The starting design is a nanobody set against a helical face of an archaeal LysR family transcriptional regulator. The target sequence may represent just one domain of that protein.

Target: MKLKPKFKLWLEMDGKPIIGEGKADLLMEIYETGSLSAAARNLNISYRHAHEMVSELNERCGMEIIATEVGGASGGGTRLTKKGRKLVESYLAMKDGLENWLESQTI

Starting nanobody: QVQLVESGGGLVQAEGSLRLSCLVSGDVPRFARMGWYRQAPGKQREFVARIIGTLYEDYADSVRGRFTISKDNSKKTLYLQMGSLQPEDTAVYYCRLKQRTEYWGQGTQVTVSS

Computed backbone of the complex, before any changes:
């Protein structure tokens, strides 16, 4: 029997979970699509759930990680702020380090 | 998909410098994790440096302060500037790109003579 180790990673601030795989995936989809509804659809989650995830992120971080631009006839959008991009990059960097370590630990 | 081609390796004297390049063909996702790894004969491949997005870079302790990773998105090229090279830096250096799928280049030999 050959088992391959896996992990779950999330980052916390002041004892509160901030970002794990799900929120990181959502932020990346928001970046690529510019739309919270499109991001939710791509991840197979409800718009309400995606909206709750975004609201929780902004609240727990105490700053805008995701910003919404209100549009008129041409519509608005949703984007990552610079702090939001940094948060995703930090999460991915830690994930990459752990994955590399695990790859060196096979068997 | 994505192909990675390294270049810039060669023979160099100790304390010398080299700049490695990795040309990326295909689409590169904004949050792709890119980096350099190296493998000396008889040893496991080890992490050298990584860059994620535009705001994050990190280095192995053995190269920190001597090597600099960077990228030029317009040229789709990842760089490794290696300074103060020592014989212990002798290895095949590999470019890596990962998002969902992991891609490796074929490697470029760096040999540092005393």
């Amino acid at each position: 029997m050959k088992l391959k180790p896996k992990f779950k990673l999330w980052l916390e601030m002041d004892g509160k979970p901030i970002i794990g795989e799900g929120k990181a995936d959502l932020l990346m989809e928001i970046y690529e699509t510019g739309s919270l509804s499109a991001a939710a659809r791509n991840l197979n989650i409800s718009y309400r759930h995606a909206h709750e995830m975004v609201s929780e992120l902004n609240e727990r971080c105490g700053m805008e990680i995701i910003a919404t631009e209100v549009g008129g006839a041409s519509g608005g959008g949703t984007r990552l702020t610079k702090k939001g991009r940094k948060l995703v990059e930090s999460y991915l960097a830690m994930k990459d380090g752990l994955e590399n370590w695990l790859e060196s630990q096979t068997i | 998909q994505v192909q990675l081609v390294e270049s810039g390796g060669g023979l160099v004297q100790a304390e010398g410098s080299l700049r490695l390049s990795c040309l990326v063909s295909g689409d590169v996702p904004r949050f792709a994790r890119m980096g350099w790894y190296r493998q000396a004969p008889g040893k496991q491949r080890e992490f050298v440096a990584r860059i994620i997005g535009t705001l994050y870079e990190d280095y192995a302790d053995s190269v920190r302060g001597r090597f600099t990773i960077s990228k030029d998105n317009s040229k789709k090229t990842l760089y490794l500037q290696m300074g103060s090279l020592q014989p212990e830096d002798t290895a095949v250096y590999y470019c890596r790109l990962k998002q969902r799928t992991e891609y490796w280049g074929q490697g470029t030999q760096v040999t540092v003579s005393s």

All structures and outcomes here are computed predictions, untested by experiment. Residues are numbered sequentially along each chain, not by an antibody scheme.

The binder's Phe31, in CDR1, lies among the target's Met28, Tyr31, Val88, Glu89 and Leu92, while its Ile52 and Tyr56, in CDR2, cover the area around target Ala93. Much of the rest is electrostatic. Binder Arg33, Arg50 and Arg96 converge on target Asp96, and binder Arg33 and Lys98 pair with target Glu99. Each round mutates the template, meaning the best design so far.

## Round 1: R33Y and R96K

Together, R33Y in CDR1 and R96K in CDR3 are predicted to weaken binding. The model cannot place the variant reliably. Both arginines form salt bridges with target Asp96 in the template. Tyrosine has no charge to offer, and lysine has fewer hydrogen-bond donors than arginine, so either change could be responsible.

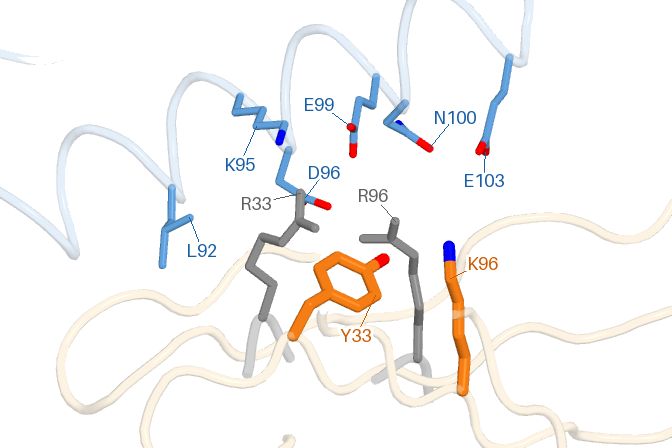
R33Y and R96K near target Asp96 and Glu99, with old side chains in gray, new ones in orange and target residues in blue. These views use one predicted model apiece and draw its polar contacts as dashes; the text counts only contacts that most of the models share.

## Round 2: R33F and E102H

The variant carrying R33F and E102H is predicted to bind worse, again without a dependable pose. Histidine in CDR3 would remove a negative charge near target Glu103, but phenylalanine cannot replace the salt bridges to target Asp96 and Glu99. Losing Arg33, common to both rounds, is the likelier explanation.

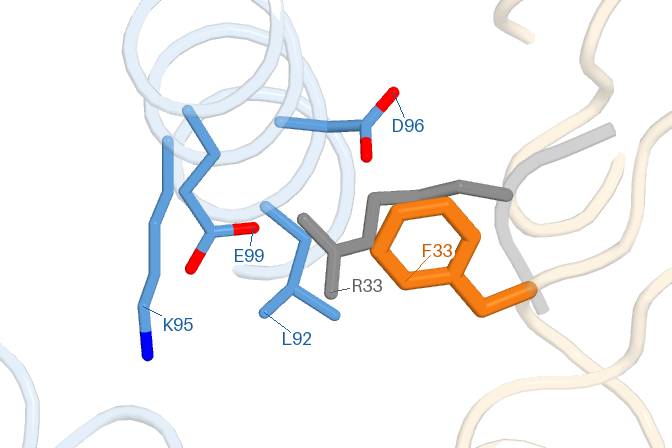
R33F beside target Leu92, Lys95, Asp96 and Glu99.

## Round 3: T54D and L55A

The CDR2 pair T54D and L55A outperforms the template in silico. Previously, both positions made backbone hydrogen bonds with target Glu89, and the leucine rested against target Lys86 and Glu89. Now Asp54 only grazes Glu89 and Ala55 has no persistent partner, although binder Phe31 gains contact with target Arg85. These contacts do not readily explain the gain. Both mutations enter the template.

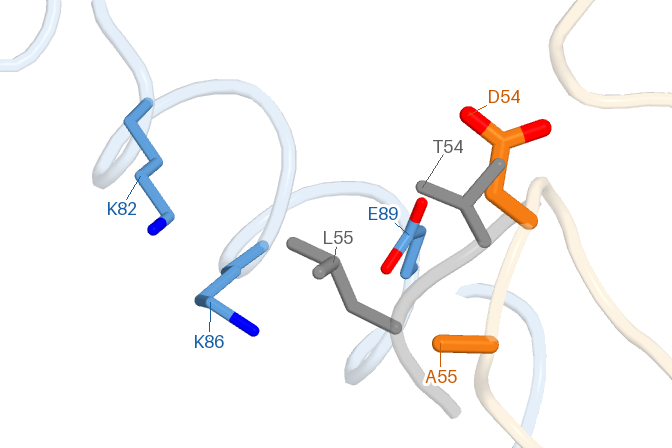
T54D and L55A near target Lys82, Lys86 and Glu89.

## Round 4: I52L

I52L, in CDR2, is predicted to diminish binding. Leucine keeps the isoleucine's contacts with target Leu92 and Ala93 and adds Glu89, while binder Arg100 gains a salt bridge to target Glu29. More contacts evidently need not mean a better design. Isoleucine branches closer to the backbone, which may suit this spot better.

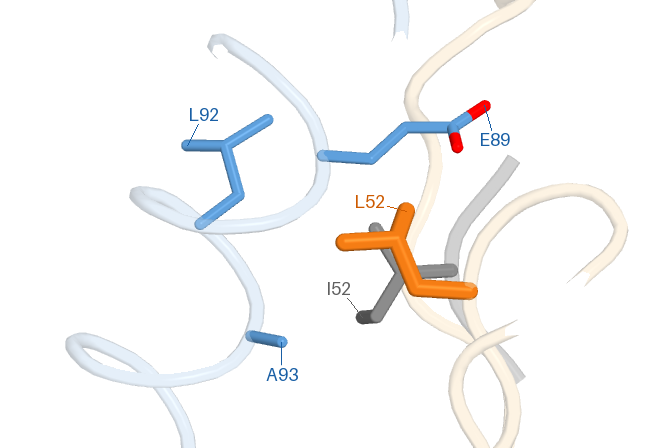
I52L against target Glu89, Leu92 and Ala93.

## Round 5: G53Y and K98R

With G53Y in CDR2 and K98R in CDR3, the nanobody is less likely to bind, by the model. Tyrosine leans on target Glu89, which glycine hardly reached. Arg98 retains the lysine's bridge to target Glu99 and adds Asp96, but binder Arg96 switches from Asp96 to target Glu103. The cost could lie in this reshuffling or in losing a flexible glycine.

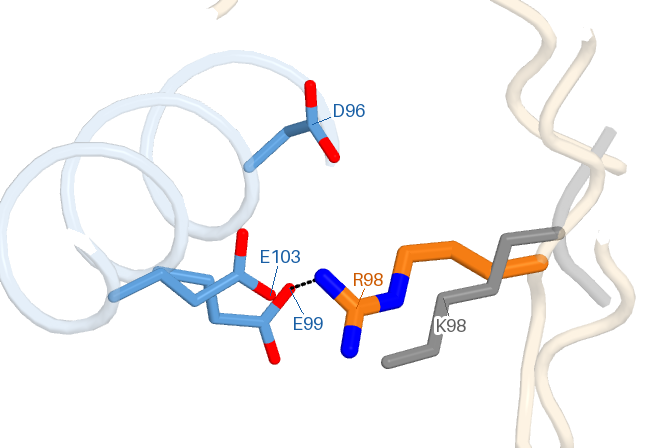
K98R among target Asp96, Glu99 and Glu103.

## Round 6: F31M

F31M, in CDR1, is predicted to boost binding. Methionine keeps the ring's contacts with target Met28, Tyr31, Arg85, Val88, Glu89 and Leu92, giving up Leu80. Nearby, binder Arg30 loses its bridge to target Glu89, but escapes the like charge of Arg85 and settles against Glu32 and the Tyr31 backbone. Binder Asp54 gains a hydrogen bond to target Tyr31. A flexible hydrophobic side chain may let both loops seat better. Met31 is carried forward.

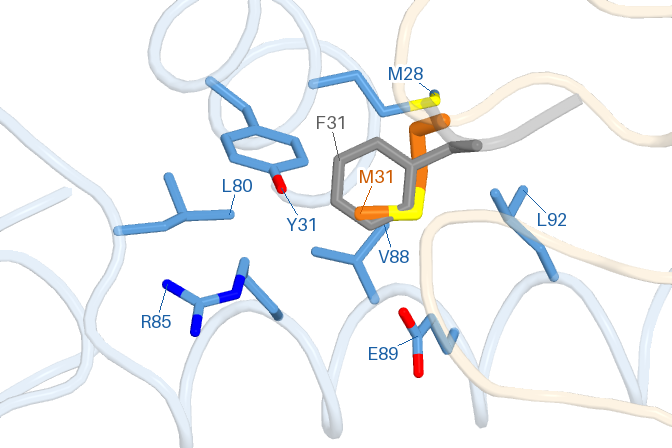
F31M in the patch around target Met28, Tyr31, Val88 and Leu92.

## Round 7: R33N

On its own, R33N is predicted to weaken binding sharply. Arginine lay along target Leu92 and bridged Asp96 and Glu99, whereas the short, neutral asparagine only hydrogen-bonds to Asp96. CDR2 also loses contacts that the template has by now, including the salt bridge from binder Asp54 to target Arg85. Arginine's reach and charge appear to outweigh any repulsion from target Lys95.

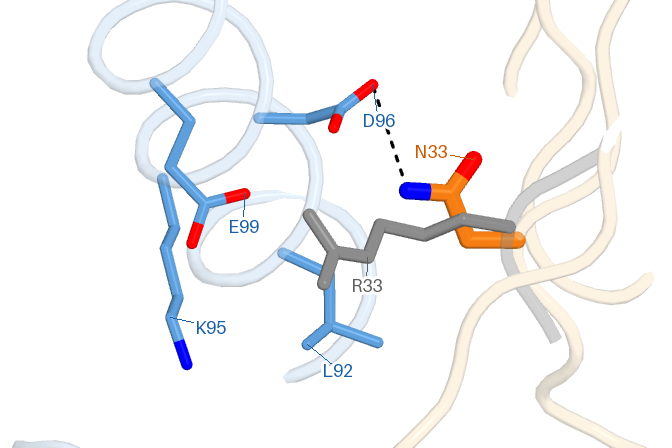
R33N beside target Leu92, Lys95, Asp96 and Glu99.

## Round 8: D58N and T101G

Combining D58N in CDR2 with T101G in CDR3 gives a design predicted to bind far worse. Neither position holds a lasting target contact before or after. Yet binder Arg30 loses touch with target Glu32, and binder Asp54 loses its packing with target Tyr31 and its bridge to Arg85, suggesting an indirect effect on the loops.

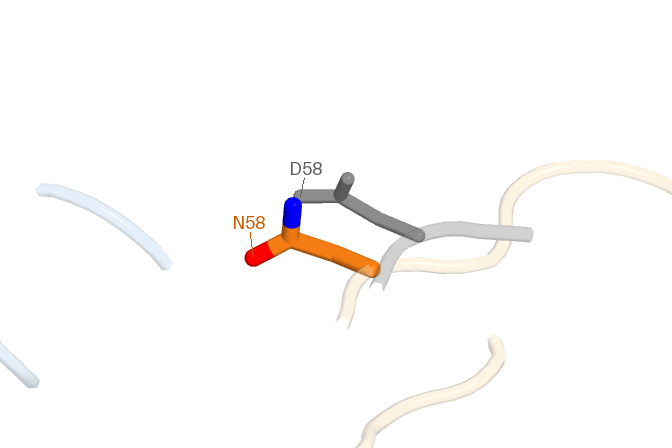
D58N, with no target residue close enough to draw.

## Round 9: P29S and R33N

P29S with R33N, both in CDR1, underperforms the template in silico by a wide margin. No reliable pose emerges. Binder Pro29 only brushed target Glu32, while Arg33 anchored the acidic patch. Since R33N is already costly alone, this says little about serine.

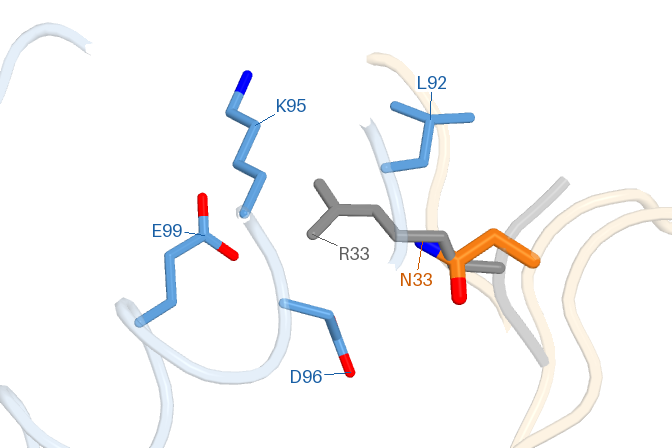
R33N near target Asp96 and Glu99, with the variant laid onto the template's pose.

## Round 10: P29S and D58N

Pairing P29S with D58N is predicted to diminish binding greatly. The model finds no convincing placement. Neither original residue contributes much direct contact, so altered loop shape is a possible cause. D58N also appeared in round 8, which makes it a suspect.

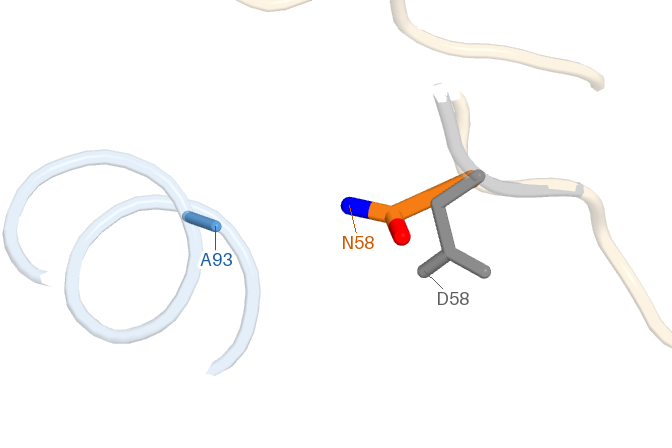
D58N and target Ala93, with the variant laid onto the template's pose.

## Round 11: R30K and Y56L

R30K in CDR1 and Y56L in CDR2 make the nanobody much less likely to bind, by the model. Lysine reproduces the arginine's contacts with target Tyr31 and Glu32. Leucine keeps the tyrosine's contact with target Ala93 and adds Glu89. However, binder Asp54 loses its hold on both Tyr31 and Glu89 of the target. Either substitution might have shifted it.

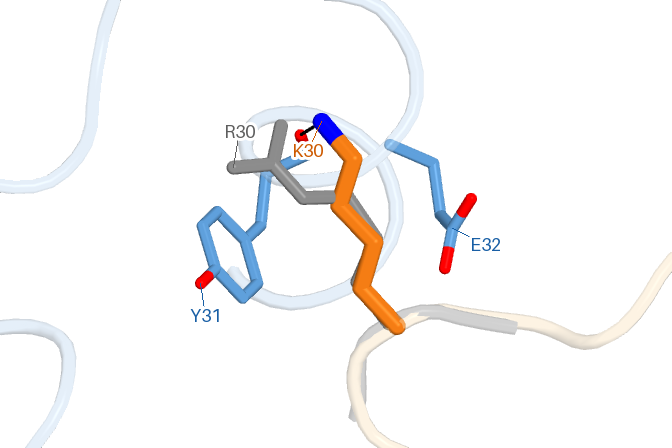
R30K next to target Tyr31 and Glu32.

## Round 12: D58N

D58N alone is predicted to bind far worse than the template. Neither aspartate nor asparagine steadily touches the target, but binder Arg30 again loses target Glu32, and binder Asp54 loses contacts with target Tyr31 and Glu89. Asp58 may help organize the binding surface, perhaps through its charge. This mutation could by itself account for rounds 8 and 10.

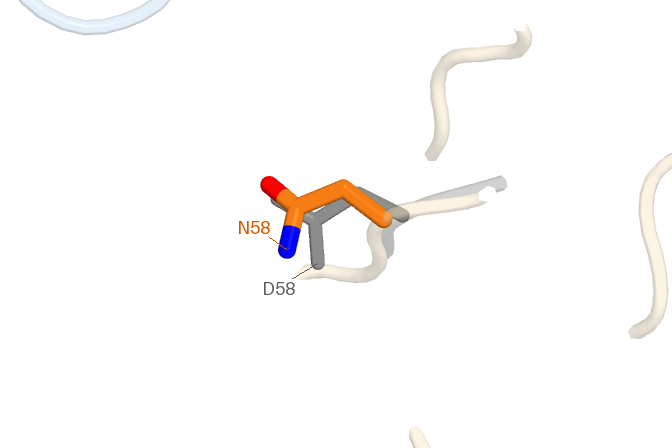
D58N, too far from the target for any of its residues to appear.

## Round 13: P29E and Y56D

P29E together with Y56D is predicted to weaken binding severely. The variant has no trustworthy pose. Both mutations add negative charge near acidic target residues, Glu32 and Glu89 respectively, and Y56D also removes the ring that covered target Ala93. Repulsion and lost packing are both plausible.

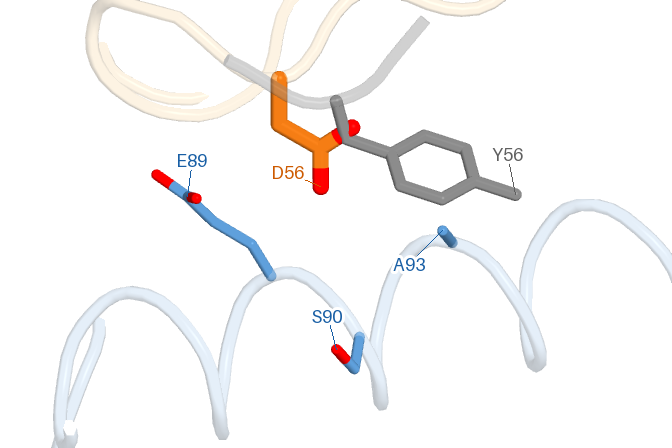
Y56D near target Glu89, Ser90 and Ala93.

## Round 14: P29A and R33N

The combination of P29A and R33N heavily underperforms in silico, and its placement is uncertain. Replacing a proline that scarcely meets target Glu32 with alanine does not make up for the likely loss of the bridges to target Asp96 and Glu99.

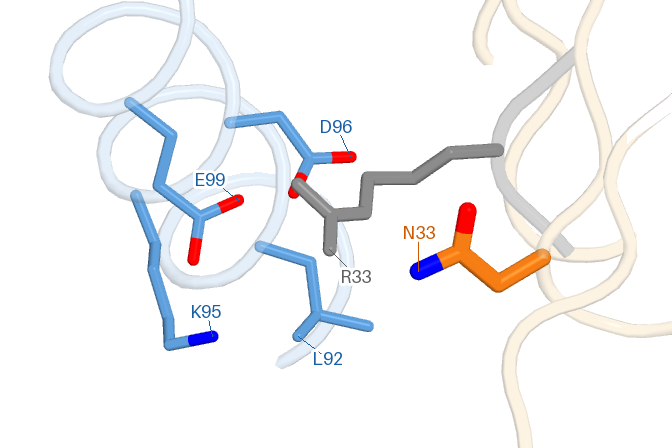
R33N facing target Leu92, Lys95, Asp96 and Glu99.

## Round 15: V28I and P29S

V28I and P29S, neighbors in CDR1, are together predicted to strengthen binding. Binder position 28 still has no steady partner, and serine skims target Glu32 much as proline did. Binder Ile52 gains contact with target Glu89. A subtle change in loop shape may help, though neither mutation can be credited alone. Serine's earlier setbacks probably reflect its partners, R33N and D58N. Both mutations join the template.

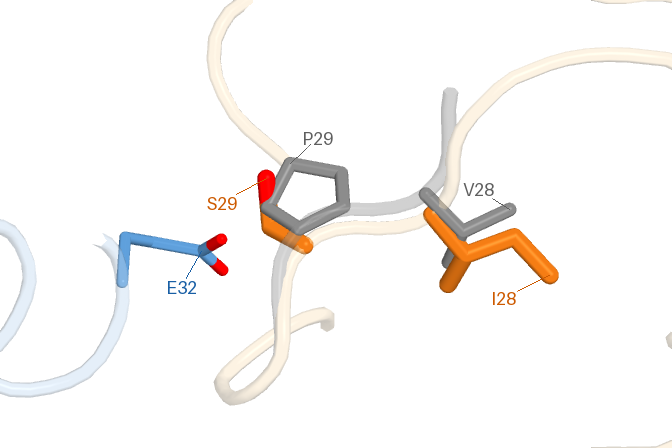
V28I and P29S near target Glu32.

## Round 16: D58N and R100K

D58N with R100K in CDR3 is predicted to bind much worse. Lysine fails to keep the arginine's salt bridge to target Glu29. Position 58 stays out of contact, while binder Asp54 loses contacts with target Tyr31, Arg85 and Glu89, echoing other D58N variants. The separate cost of R100K is therefore unknown.

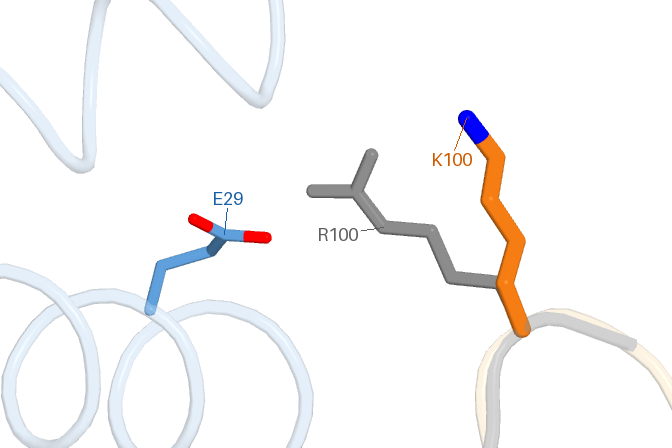
R100K near target Glu29.

## What this target wants

The best design is that of round 15, carrying V28I, P29S, F31M, T54D and L55A. It is predicted to bind far better than the start, with a confidently modelled interface.

Final nanobody: QVQLVESGGGLVQAEGSLRLSCLVSGDISRMARMGWYRQAPGKQREFVARIIGDAYEDYADSVRGRFTISKDNSKKTLYLQMGSLQPEDTAVYYCRLKQRTEYWGQGTQVTVSS

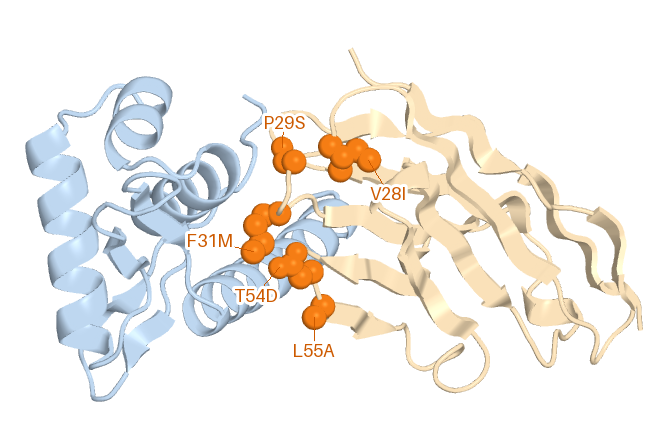
The final complex, with the target in pale blue, the binder in pale orange and side chains that differ from the start as orange spheres.

The predictions favor long, positive side chains facing the target's acidic residues. Binder Arg33 is the best-supported case, bridging target Asp96 and Glu99. Binder Arg50 and Arg96 also engage Asp96, and binder Arg100 reaches target Glu29.

For hydrophobic packing, the predictions prefer methionine to phenylalanine at binder position 31, against target Met28, Tyr31 and Val88. They prefer isoleucine to leucine at position 52, over target Leu92 and Ala93, with binder Tyr56 alongside. At the polar edge, binder Arg30 meets target Tyr31 and Glu32, and binder Asp54 links target Tyr31 and Arg85. Several of the steepest predicted losses come with disturbance of Asp54.

The predictions argue against neutral replacements for binder Arg33 and, less firmly, against adding acids at positions 29 and 56 together. They also favor keeping binder Asp58 over asparagine, even though it makes no steady contact with the target.